Researcher: The target is an FHA domain-containing protein from Myxococcaceae, possibly a single domain of it: MSSEDIAKGSMQLTRLTPEDGDVLERYGHLYDDLLHSIHLDFSDRTQRIGWAEVIFLARKEGGDPRGVHVRLRFLDVRAFQFTEGNSSYLVVDDGARITWKEGLVTLDLDPGPNGIDEPIPDRVSKFFITAKACEWAEEPIPE

The starting design is a 65-residue minibinder: MSDRPRQTFRVDAIVPLREGVTDFVGRTLREAWEVLEANPDLPEVSLRFSLDFLDATEARLRVSV

Where does it sit?

Modeller: Binder strand 2 pairs with the target strand from H36 to F42, while helix 1 and the preceding loop cover the target stretch from F80 to L90. All structures and outcomes here are computed, not measured.

Researcher: The first step is R48G, in binder strand 2. Would it bind more weakly than the start, or more strongly?

Modeller: More weakly, the prediction says. Binder R48 forms a salt bridge with target D41. Glycine gives that up and suits strands poorly, so either could matter, but the variant has no reliable pose to check. The start remains the baseline.

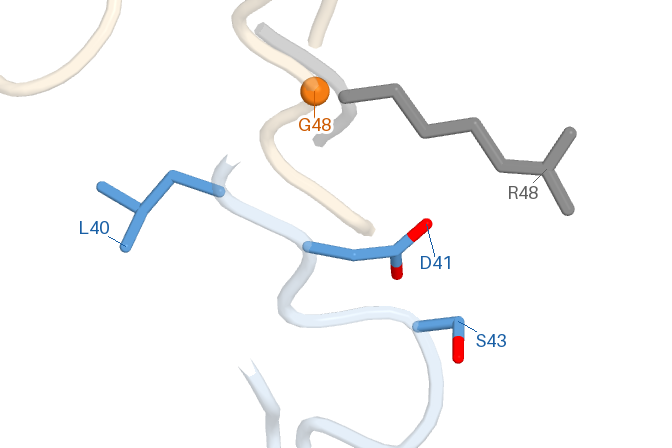
R48G is shown with the old side chain gray, the new one orange, and target L40, D41 and S43 blue. Each close-up shows one of several predicted models, with close polar atoms joined by dashes; the text goes by what most predictions agree on, which may be fewer bonds.

Researcher: How does V21F/F49W affect recognition of the target?

Modeller: Predicted recognition improves greatly, making this the baseline. In helix 1, F21 touches target S88 as valine did. In strand 2, W49 keeps its contacts with target I38 and L40 and also reaches F80. Fuller hydrophobic packing may help, but neither change can take the credit alone.

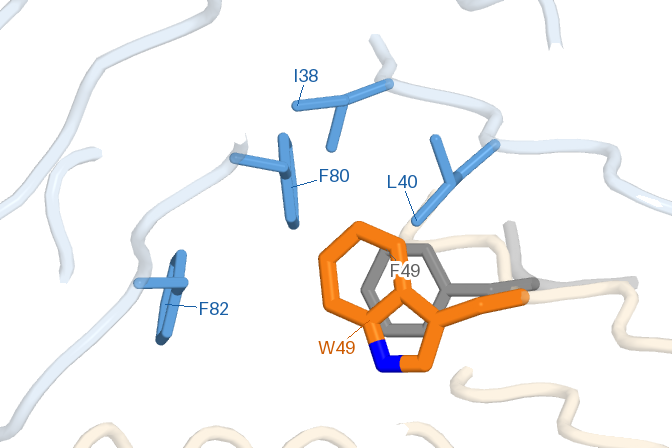
F49W is shown with target I38, L40, F80 and F82.

Researcher: Does P40R do anything to binding at all?

Modeller: Not really; it is predicted to be neutral, so the baseline stays. This loop proline's backbone hydrogen-bonds to target R48, whereas arginine only grazes target R45. That bond appears dispensable.

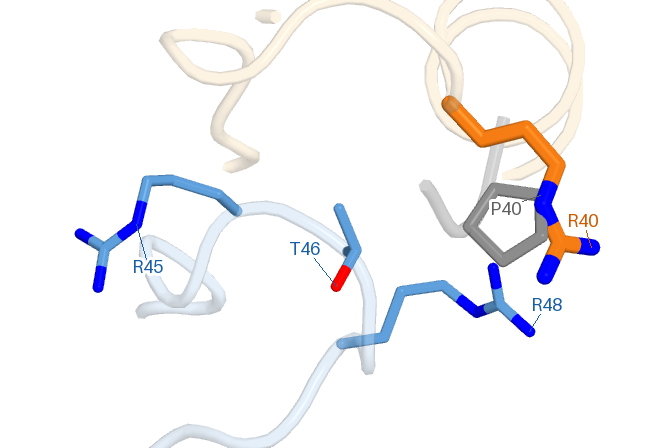
P40R is shown with target R45, T46 and R48.

Researcher: Pick the word for binding with T22Y: stronger or weaker?

Modeller: Stronger, as modelled, and it joins the baseline. In helix 1, threonine hydrogen-bonds to the backbone of target G85. Tyrosine bonds to the backbones of target E84 and Y89 instead and extends to F127. The backbones of binder R18 and E19 also gain bonds to target Y89. A ring with a polar tip seems to suit this partly aromatic, partly polar patch.

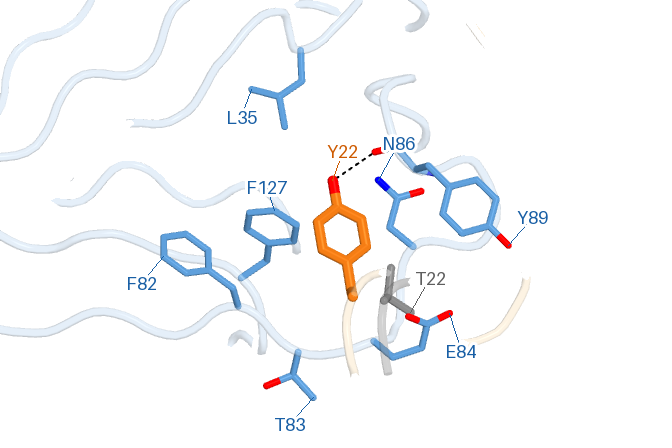
T22Y is shown with target F82, E84, Y89 and F127.

Researcher: If I introduce D23E/F53N, does binding go down?

Modeller: Yes, predicted binding drops sharply, and neither change is kept. In the helix, E23 loses aspartate's bond to the backbone of target E84. In strand 2, N53 still pairs with target H36 but gives up the ring's packing against L35 and Y89. Either loss could contribute.

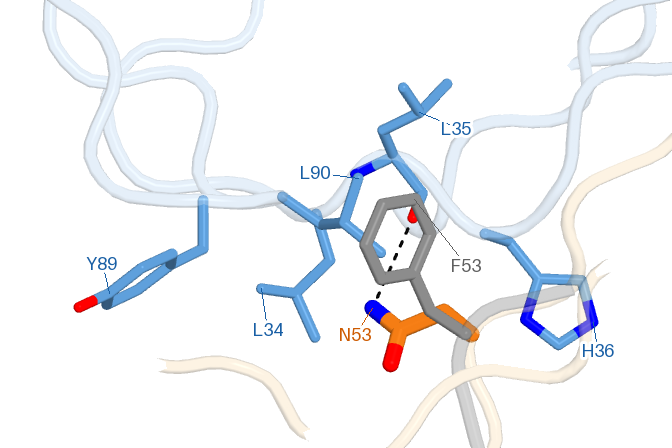
F53N is shown with target L35, H36, Y89 and L90.

Researcher: Would L17A/E37P bind more weakly than the baseline, or more strongly?

Modeller: Far more weakly, by prediction, with no dependable pose. Alanine shortens a loop leucine that rests on target Y89. Binder E37 only brushes target R48, but proline there may disrupt helix 1. The effects cannot be separated.

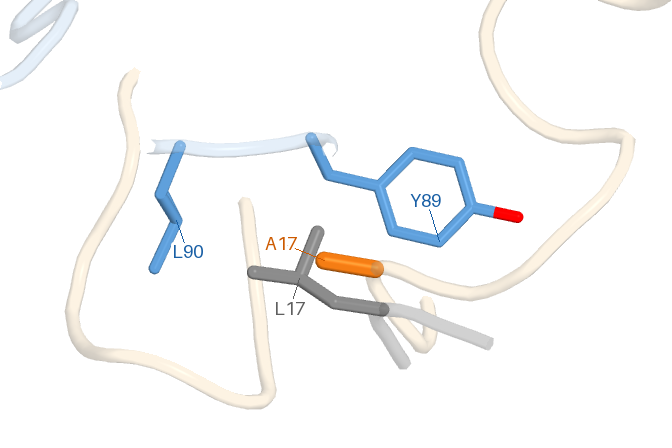
L17A is shown with target Y89 and L90.

Researcher: What does A56R do to recognition?

Modeller: Computed recognition looks essentially the same, so alanine stays. This loop residue skims target L90, and arginine adds only glancing contact with L34 and V91, probably too little to matter.

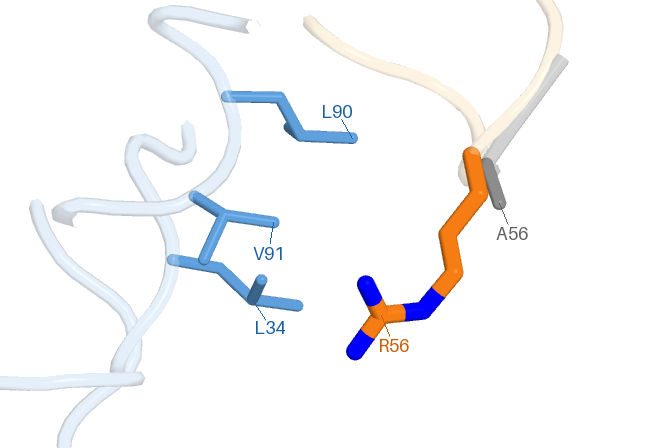
A56R is shown with target L34, L90 and V91.

Researcher: Does F53T affect binding at all?

Modeller: Yes, it greatly weakens predicted binding and is dropped. Threonine keeps the strand pairing with target H36 and adds hydrogen bonds to the target backbone, yet no longer packs against L35 or Y89. As a lone change, it suggests that polar bonds cannot replace a large hydrophobic ring here.

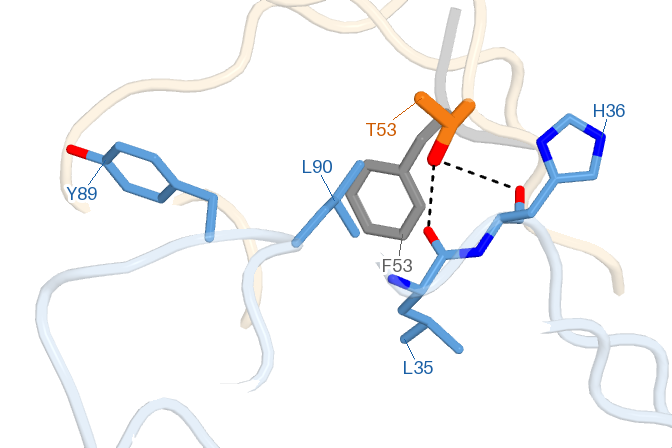
F53T is shown with target L35, H36, Y89 and L90.

Researcher: Stronger or weaker for Y22I?

Modeller: Much weaker in the prediction, so tyrosine stays. Isoleucine lies against target F82, T83, E84 and Y89, but misses F127 and makes none of tyrosine's hydrogen bonds. Binder R18 and E19 also lose their bonds to target Y89. Hydrophobic contact alone seems insufficient.

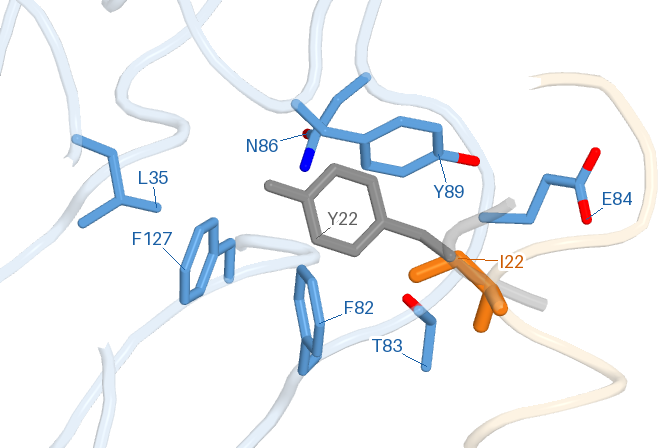
Y22I is shown with target F82, T83, E84, Y89 and F127.

Researcher: Does binding go down with F21W/L51Q?

Modeller: Yes, it is expected to fall steeply, and the baseline stands. Binder F21 leans on target Y89, while L51 pairs backbone to backbone with target I38. A bulkier ring might crowd the helix, or glutamine might unsettle the strand, but without a trustworthy pose the contacts cannot explain the result.

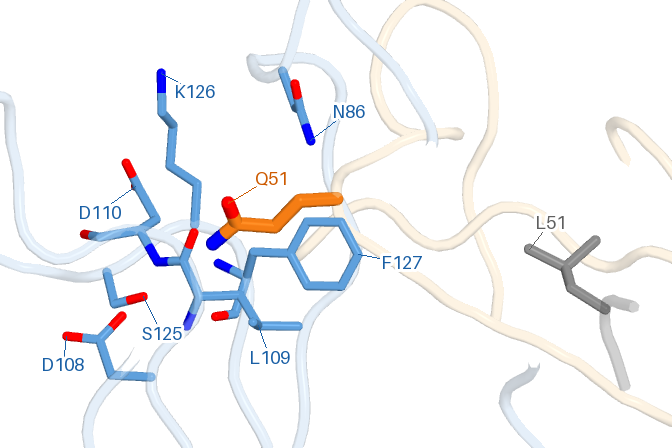
L51Q is shown with the variant laid onto the earlier design's pose, alongside target N86, D108, L109 and F127.

Researcher: Would L17Q/R48P be weaker than the baseline, or stronger?

Modeller: Far weaker, as computed. Q17 still touches target Y89. P48 loses the salt bridge to target D41, and neighbouring binder L47 loses its backbone pairing with target F42. Proline plausibly distorts the strand, though the glutamine may share the blame.

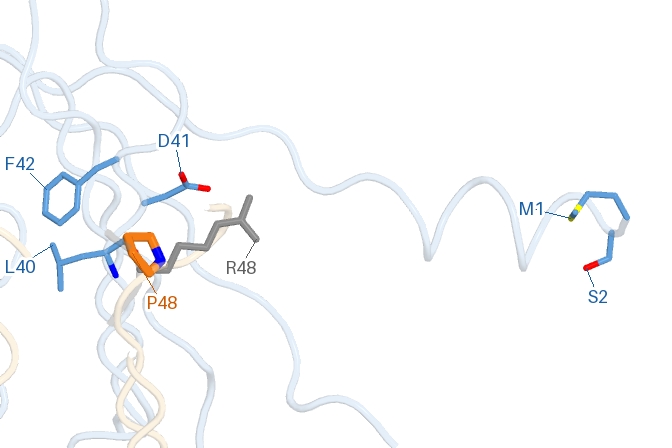
R48P is shown with target L40, D41 and F42.

Researcher: How does recognition respond to D23S/F53V?

Modeller: Predicted recognition suffers badly, so both are discarded. S23 touches target E84 without aspartate's hydrogen bond. V53 still pairs with target H36 but loses L35, Y89 and L90, and the binder shifts position. That fits a need for the ring, although this step does not isolate it.

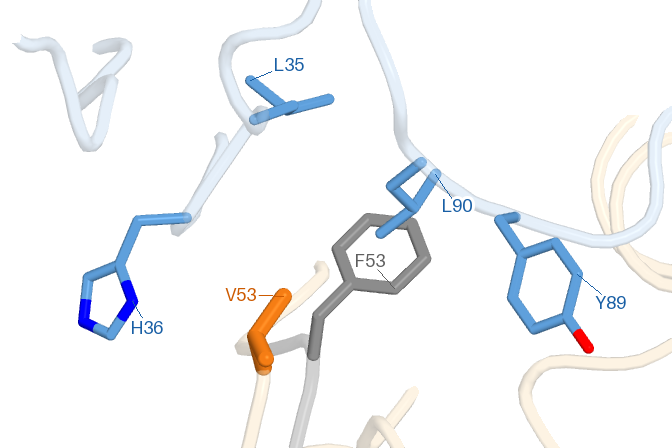
F53V is shown with target L35, H36, Y89 and L90.

Researcher: Does G26S/W49F do anything to binding?

Modeller: Yes, it strengthens predicted binding and becomes the baseline. Glycine hardly reaches target F82, whereas serine hydrogen-bonds to its backbone and may also steady helix 1. The restored F49 contacts target I38, L40 and F82, just as tryptophan does in the previous baseline. The new bond is a plausible cause, but the changes come together.

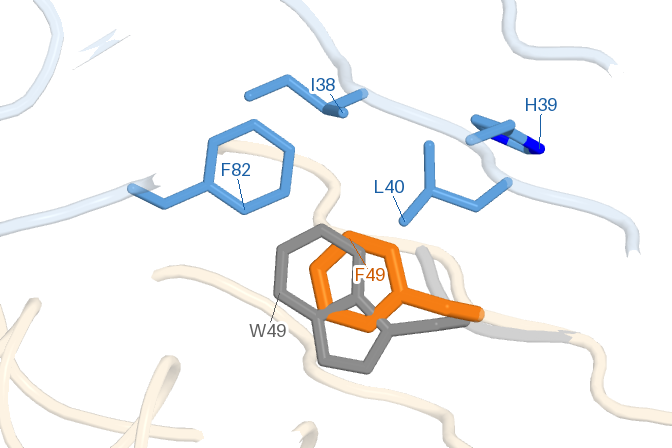
W49F is shown with target I38, H39, L40 and F82.

Researcher: Which word fits L17V/R18T: stronger or weaker?

Modeller: Weaker, by prediction, so neither is kept. In the loop, valine loses leucine's contact with target Y89, and T18 loses the backbone bond to it. Binder E19 and F21 let go of that tyrosine too, suggesting that the loop's shape matters.

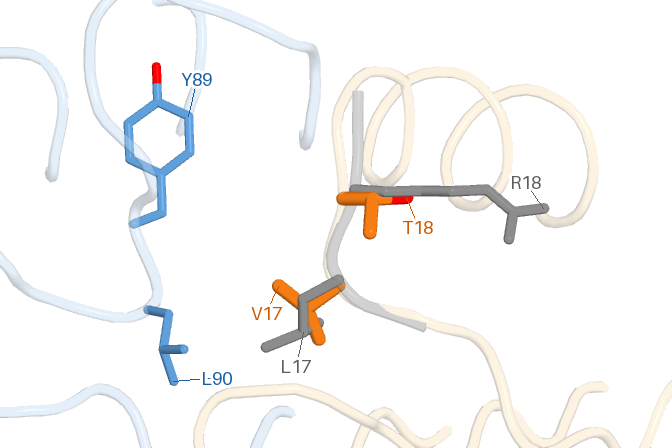
L17V/R18T is shown with target Y89 and L90.

Researcher: If I introduce Y22N, does binding drop?

Modeller: Yes, modelled binding drops, and tyrosine stays. Asparagine still hydrogen-bonds to target Y89 but falls short of F127, and binder L17, R18 and E19 lose their hold on Y89. Retaining polar bonds may explain why it costs less than isoleucine, although their baselines differ.

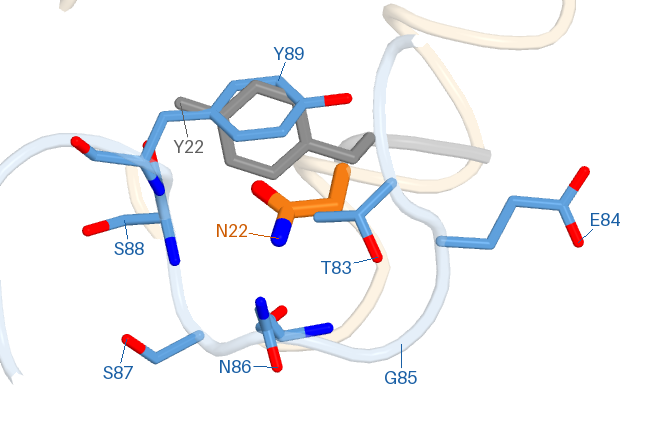
Y22N is shown with target E84, G85, S88 and Y89.

Researcher: Would S46V bind more weakly or more strongly?

Modeller: Probably neither; the predictions are roughly equal, so serine stays. Both side chains rest against target S43 from a binder loop, so the hydroxyl seems unimportant.

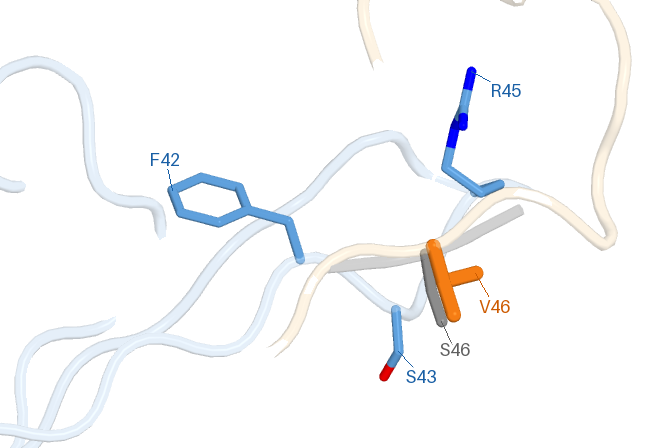
S46V is shown with target F42, S43 and R45.

Researcher: Which design comes out best overall?

Modeller: The one carrying V21F/T22Y/G26S, with F49 as at the start. Its interface is confidently modelled, and it is predicted to bind far better than the starting design: MSDRPRQTFRVDAIVPLREGFYDFVSRTLREAWEVLEANPDLPEVSLRFSLDFLDATEARLRVSV

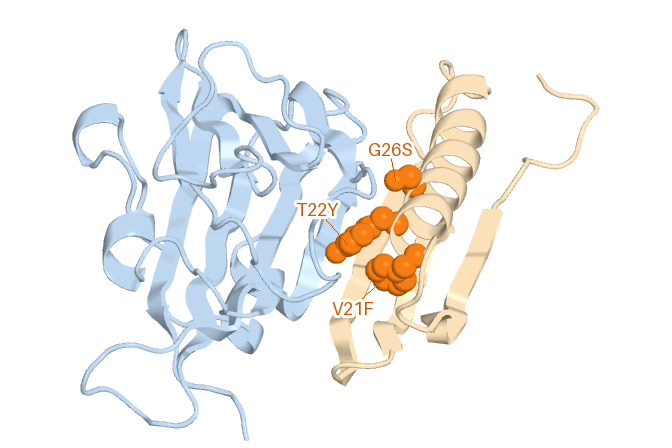
The final complex is shown with the target pale blue, the binder pale orange, and the side chains changed by V21F/T22Y/G26S as orange spheres.

Researcher: So what does this target want from a binder?

Modeller: The predictions favor a regular strand whose residues 47, 49, 51 and 53 pair with target F42, L40, I38 and H36. Along it, they favor arginine at 48 facing target D41, an aromatic at 49 over target I38, L40 and F82, and especially phenylalanine at 53 against target L35, Y89 and L90.

In the helix, they favor tyrosine at 22, which combines hydrogen bonding with the reach to target F127, and a preceding loop that holds target Y89. Binder F21 and S26 belong to the best design, though their separate contributions are unknown. Binder loop positions 40, 46 and 56 tolerate the changes tried. The predictions argue against glycine at 48, and probably proline, against smaller side chains at 22 or 53, and more tentatively against disturbing binder L17 and R18.